# Minibinder variants against an Hfq-related domain-containing protein from Nostocales

Target sequence: MATSEFDITLPSIRLVQKWIKEKATVEFKLMTGDLIIGKVFWQDHTCISVIDANNEQFTIWKQAIAYSKPQTEVVTERSLVPMEEGKAKMANIDS

Starting binder sequence: SSSFNESESESEKAKLYKELKEDYPAYSEILEEFKRAGKSPKAIKNIEKQLKYIKDKLDEIASS

In silico complex, binder last:
């Protein structure tokens, strides 16, 4: 029984899949404070491989990433943007 | 008090299916690019695994 497989239904995995497909340049801010900027080369369930502008490959553990931010103009409108925090929307939600 | 979210998992499955059907040919092209560029066997194998996961999920949804 294999339970630790790559789950493509996870939004985070789908987002990286889109970055690979679109050849997006992405900023990865690591929990160490380091900043890695490059294109996603491949991913698996624990790691993301990134190639930077110097053609150097980094294999980043997903858990070491504090946040990621695409830099390209290819980020389309609201394709993966959740609603804003929704403070006003949550008022009187119990109806 | 109805909302457009009443079909919780059904709407999400339909959206996922459509996205995966678009992703499969895009990833096939990336695999070909990797092979032409002589990328490492590990990188090629990872893309092939992603294609397999996409295909398996598509088949799962289609077979209900």
């Amino acid at each position: 029984m294999a339970t630790s497989e790559f789950d493509i239904t996870l939004p985070s995995i789908r987002l990286v899949q889109k970055w690979i497909k679109e050849k997006a340049t992405v900023e990865f801010k690591l929990m160490t404070g380091d900043l890695i900027i490059g294109k996603v080369f491949w991913q698996d369930h624990t790691c993301i491989s990134v190639i930077d502008a110097n053609n150097e490959q980094f294999t980043i553990w997903k858990q070491a990433i504090a946040y990621s931010k695409p830099q390209t103009e290819v980020v389309t409108e609201r394709s993966l943007v959740p609603m804003e925090e929704g403070k006003a929307k949550m008022a009187n939600i119990d109806s | 008090s109805s909302s457009f979210n009443e079909s919780e998992s059904e709407s999400e499955k339909a959206k996922l299916y459509k996205e995966l059907k678009e992703d499969y040919p895009a990833y096939s092209e990336i695999l070909e690019e990797f092979k032409r560029a002589g990328k490492s066997p590990k990188a090629i194998k990872n893309i092939e695994k992603q294609l397999k996961y996409i295909k398996d999920k598509l088949d799962e949804i289609a077979s209900s």

All structures and binding outcomes described here were computed, and none was measured.

## F34V

The replacement F34V was expected to hurt binding. In the parent, the binder's F34 lay on helix 1 against F41, a strand residue of the target. With valine there, the variant could not be placed reliably on the target. The small, branched side chain probably fell short of a surface that the aromatic ring had covered.

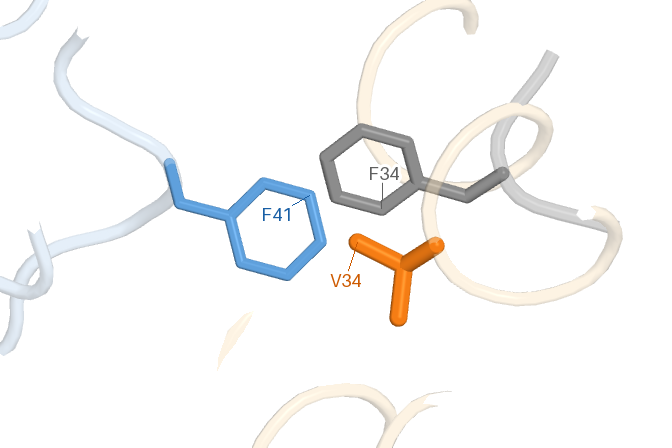
F34V beside target F41, with the old side chain in gray, the new one in orange and target residues in blue. The close-ups each come from a single predicted structure, whose polar contacts are dashed; the text follows the consensus of the predictions, so the two can differ.

## L20Q

L20Q was inferior to the parent by the score. The leucine, also on helix 1, had rested against I8 in a target loop, and the variant's binding position was uncertain. A polar amide is plausibly a poor partner for an isoleucine, which offers no side-chain hydrogen bonds.

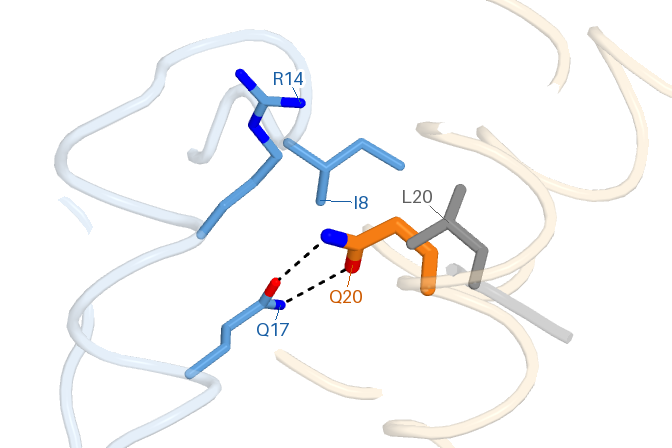
L20Q with target I8, R14 and Q17.

## Y27D and K42N

Together, Y27D and K42N had a negative predicted effect. The binder's Y27 had lain across Q17, I20 and K21 on the target helix and hydrogen-bonded to the Q17 backbone, while K42 on helix 2 had touched target W42. No dependable complex emerged. Both new side chains were short and polar, so either could have given up useful packing.

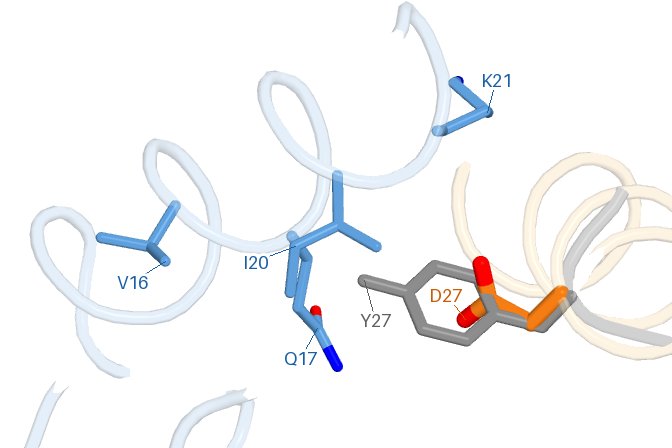
Y27D laid onto the parent's pose, with target V16, Q17, I20 and K21.

## D23E

D23E was expected to help, and the variant became the parent. The aspartate on helix 1 had formed salt bridges with target R14 and K21. Glutamate kept only the bridge to R14, while the binder's Y27 gained a further hydrogen bond to target Q17. The extra methylene may have let the acid reach R14 with the helix seated more favorably.

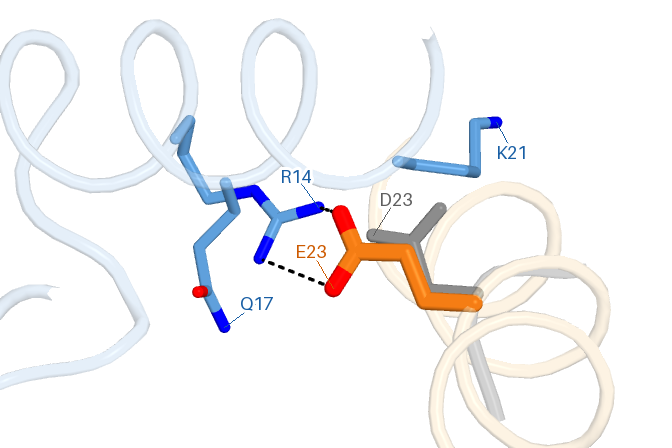
D23E with target R14, Q17 and K21.

## K57Y

The predicted effect of K57Y was strongly negative. The lysine, toward the end of helix 2, had leaned on target I8, and with tyrosine the binder found no well-defined position. Lysine can pack through its flexible carbon chain while leaving its charge in water, an arrangement that a rigid ring may have been unable to copy.

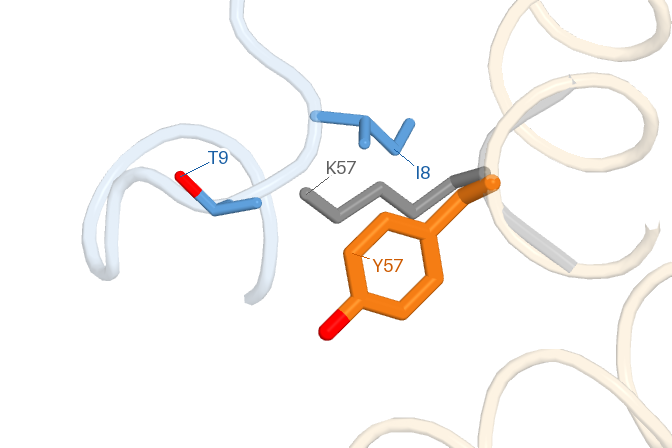
K57Y laid onto the parent's pose, with target I8 and T9.

## Y27N and I54L

The variant carrying Y27N and I54L was far inferior by the score. In the parent, Y27 had hydrogen-bonded to target Q17 and covered Q17 and I20, and I54 on helix 2 had met target I8. The new complex was too uncertain to interpret. Losing the tyrosine ring was a plausible cause, as with Y27D, but neither replacement at 27 was tested alone.

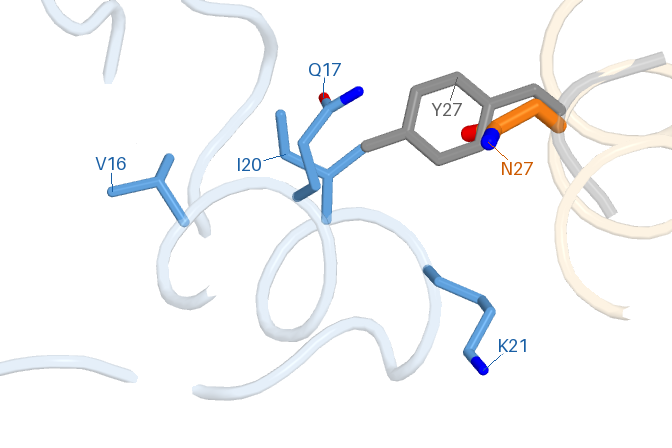
Y27N laid onto the parent's pose, with target V16, Q17, I20 and K21.

## Y53I and K57Y

Pairing Y53I with K57Y was expected to hurt severely. These helix 2 positions had contacted target F6 and I8, respectively, and the variant had no trustworthy placement. K57Y had already produced a large predicted loss alone, so the result said little about isoleucine at 53.

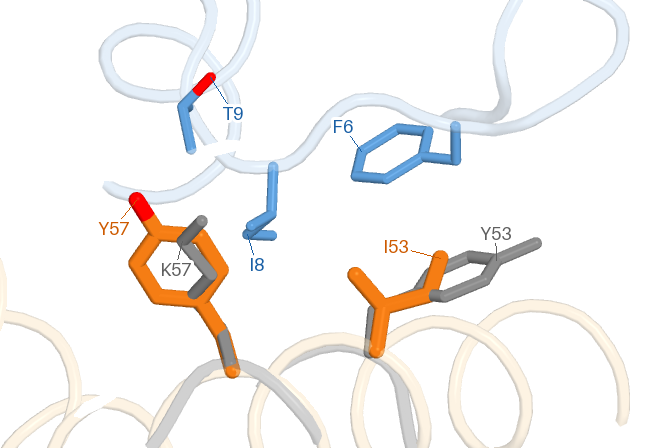
Y53I and K57Y laid onto the parent's pose, with target F6, I8 and T9.

## Q50N

Q50N was superior by the score and was carried forward. The glutamine on helix 2 had touched target F6 and hydrogen-bonded to both Q17 and the backbone of Q43. Asparagine retained just the Q17 bond. The lost contacts did not explain the gain, although a shorter amide may have fitted this space with less strain.

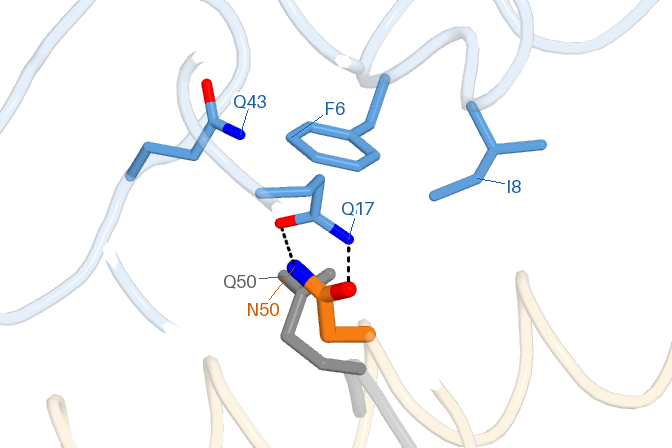
Q50N with target F6, I8, Q17 and Q43.

## E33K

E33K had a large negative predicted effect. The glutamate on helix 1 had formed a salt bridge with K23 in a target loop, and the variant could not be positioned with confidence. Reversing the charge likely turned that attraction into repulsion between lysines.

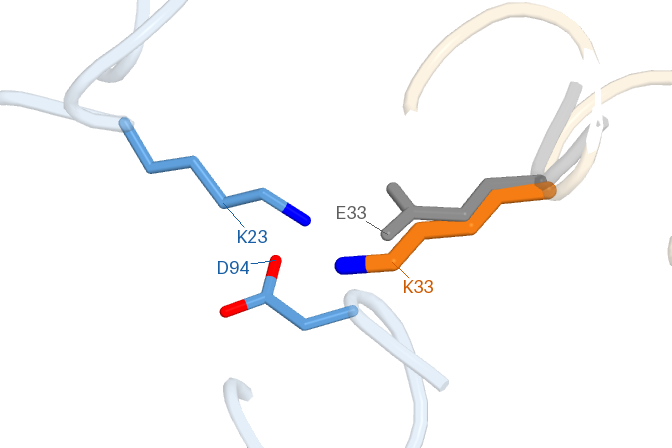
E33K laid onto the parent's pose, with target K23 and D94.

## E23R and K39M

E23R combined with K39M was expected to hurt greatly. The binder's E23 had paired with target R14 and touched Q17, while K39, in the loop between the binder's helices, had lain against target F41. No reliable binding arrangement remained. Arginine facing R14 was the likelier problem on charge grounds, though the pair did not isolate it.

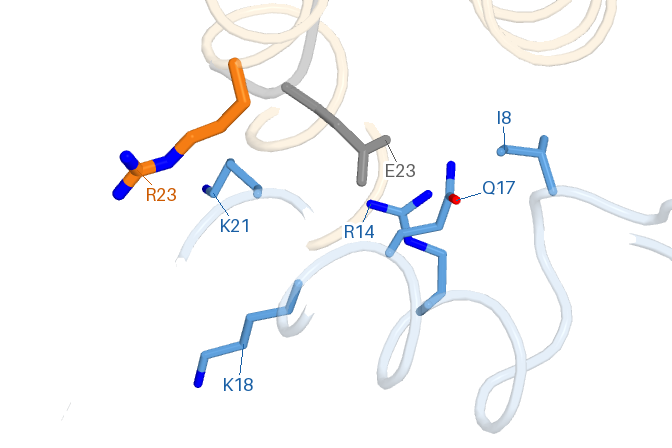
E23R laid onto the parent's pose, with target I8, R14, Q17, K18 and K21.

## E23D and N46Q

With E23D and N46Q, the variant was far inferior by the score. The acid at 23 left target R14 and Q17 to pair with K21. On helix 2, Q46 still touched target W42 and now reached D44, but lacked the asparagine's hydrogen bond to the Q43 backbone.

The binder's I30 picked up target K21, while Y27 and N50 each lost a hydrogen bond to Q17. Undoing the favorable D23E probably cost something, but the share due to each replacement was unresolved.

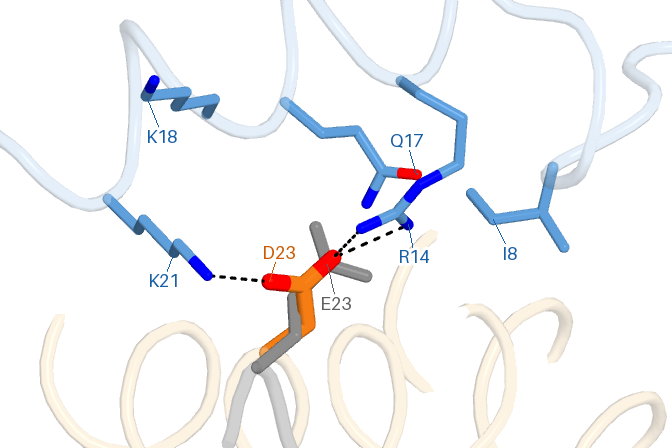
E23D with target I8, R14, Q17, K18 and K21.

## I54Q

The predicted effect of I54Q was sharply negative. The isoleucine had only grazed target I8 and Q17, yet its replacement left the complex poorly defined. Such light contact hardly accounted for the loss. A nonpolar side chain here may also have supported the packing of the binder's own helices.

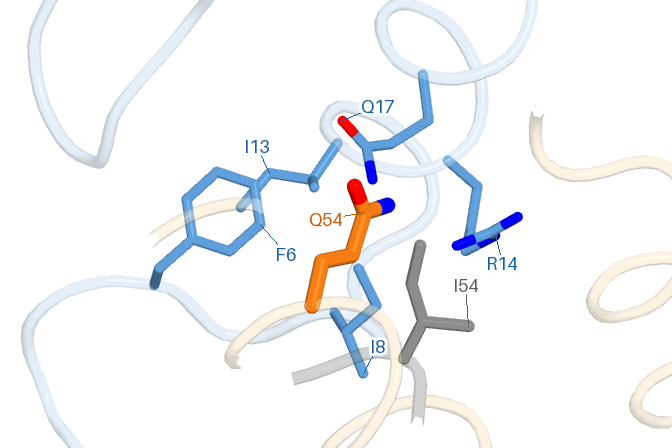
I54Q laid onto the parent's pose, with target F6, I8, I13, R14 and Q17.

## K39M and K49L

K39M together with K49L was expected to help, and this variant became the parent. Methionine took over the lysine's contact with target F41, while the binder's A43 lost touch with that ring. Position 49 on helix 2 had no consistent target contact as either lysine or leucine.

An uncharged methionine may have suited F41 better, and leucine may have steadied the helix, but neither could be credited separately. The result did add to the suspicion that E23R had caused the earlier loss alongside K39M.

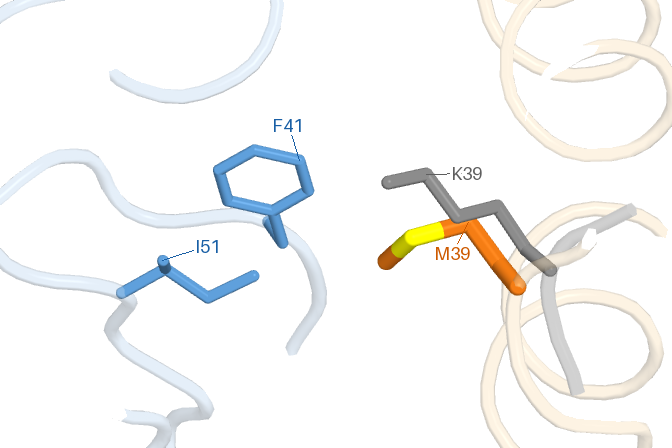
K39M with target F41 and I51.

## A26E and Y53L

The combination of A26E and Y53L was expected to hurt substantially. On helix 1, E26 kept the alanine's contact with target K21 and added a salt bridge to it. L53 touched target F6, as the tyrosine had, and the binder's I30 and I54 gained contacts with K21 and I8, respectively. These apparently favorable changes did not explain the loss, and neither replacement was tried separately.

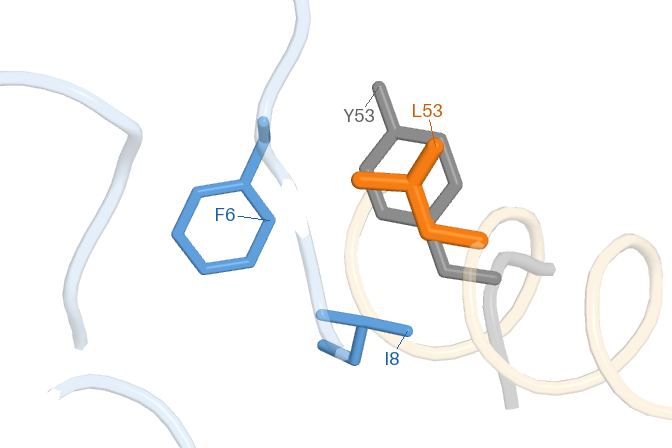
Y53L with target F6 and I8.

## Y53I

Y53I alone was about level with the parent by the score and was not retained. Isoleucine kept the contact with target F6 and also met T3 and I8, while the binder's L49 reached T3. An aromatic ring therefore seemed dispensable at 53, although the wider contact brought no predicted benefit.

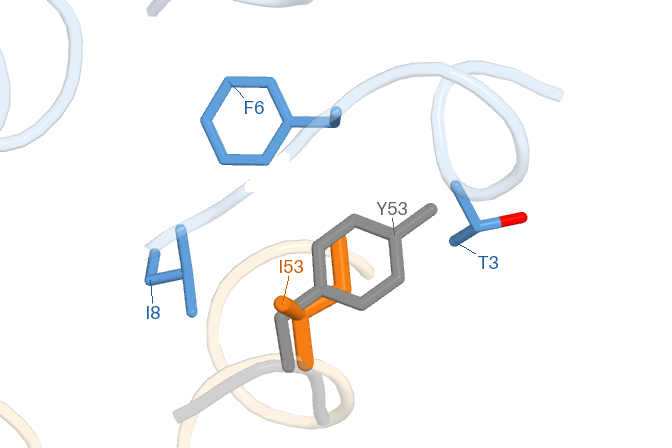
Y53I with target T3, F6 and I8.

## N46Q

On its own, N46Q had a strongly negative predicted effect. Both amides lay against target W42, but the surroundings changed. The binder's M39 lost target F41, K42 lost W42, and N50 exchanged its Q17 hydrogen bond for one to the Q43 backbone. New contacts of binder L20 with I8 and I47 with F41 did not compensate. The longer side chain may have shifted helix 2 on the target.

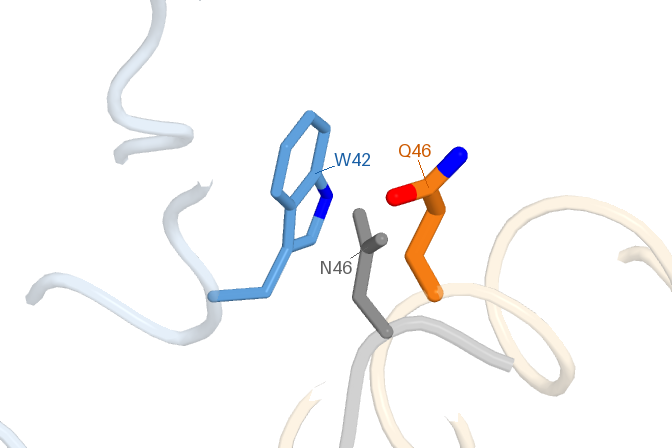
N46Q beside target W42.

## N46Q and K57Y

N46Q with K57Y was far inferior by the score. Q46 added a hydrogen bond to its packing on target W42, and Y57 touched I8 and T9, as the lysine had. The binder's L20, E23 and I30 gained contacts with target I8, K21 and K23, respectively. However, Y27 lost a hydrogen bond to Q17 and K42 again left W42. Each replacement had been unfavorable alone, and combining them offered no rescue.

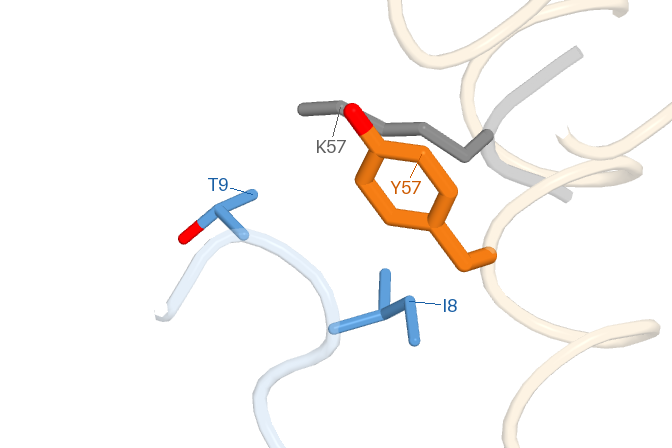
K57Y with target I8 and T9.

## K57Y

Repeated alone on the current parent, K57Y was again expected to hurt severely. The lysine had contacted target I8 and T9, whereas the tyrosine variant had no convincing binding position. The replacements adopted since its first test had apparently not made the ring any easier to accommodate.

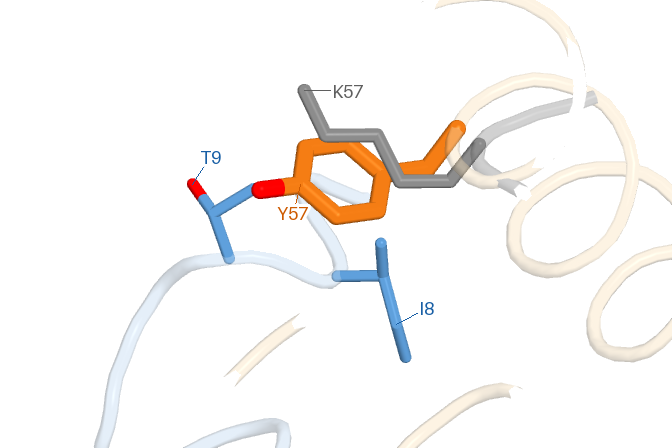
K57Y beside target I8 and T9.

## The final design and what this target wants

The best design carried D23E, K39M, K49L and Q50N. It was far superior to the starting binder by the score, and its interface was predicted with confidence.

Final binder sequence: SSSFNESESESEKAKLYKELKEEYPAYSEILEEFKRAGMSPKAIKNIELNLKYIKDKLDEIASS

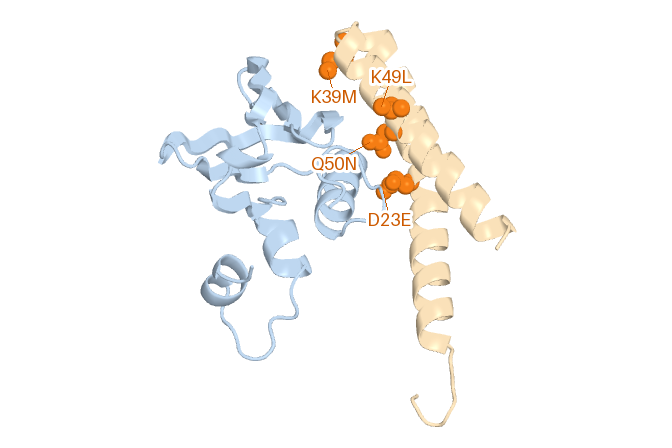
The final complex, with the target in pale blue, the binder in pale orange and side chains that differ from the start as orange spheres.

The predictions favored acids facing the target's basic residues. Binder E19 and E23 paired with R14, and E33 with K23. Glutamate was preferred to aspartate at 23, and variants with a positive charge at 23 or 33 fared very poorly.

Nonpolar and aromatic side chains supplied much of the packing. Binder L16 met target T9 and R14, A26 met K21, I30 met I20, and F34 and M39 lay on F41. Y27 covered the target helix and hydrogen-bonded to Q17, and both paired variants that shortened it were inferior. Position 53 accepted tyrosine or isoleucine against F6.

On helix 2, the predictions favored short amides, with N46 against target W42 and N50 bonded to Q17. They also favored keeping the flexible K57 against I8 and T9, while K42 added packing on W42.

The single replacements to avoid, by these predictions, were valine at 34, lysine at 33, tyrosine at 57, and glutamine at 20, 46 or 54. Added contacts alone were a poor guide, whereas the hydrogen bonds from Y27 and N50 to target Q17 persisted in the favored designs once gained.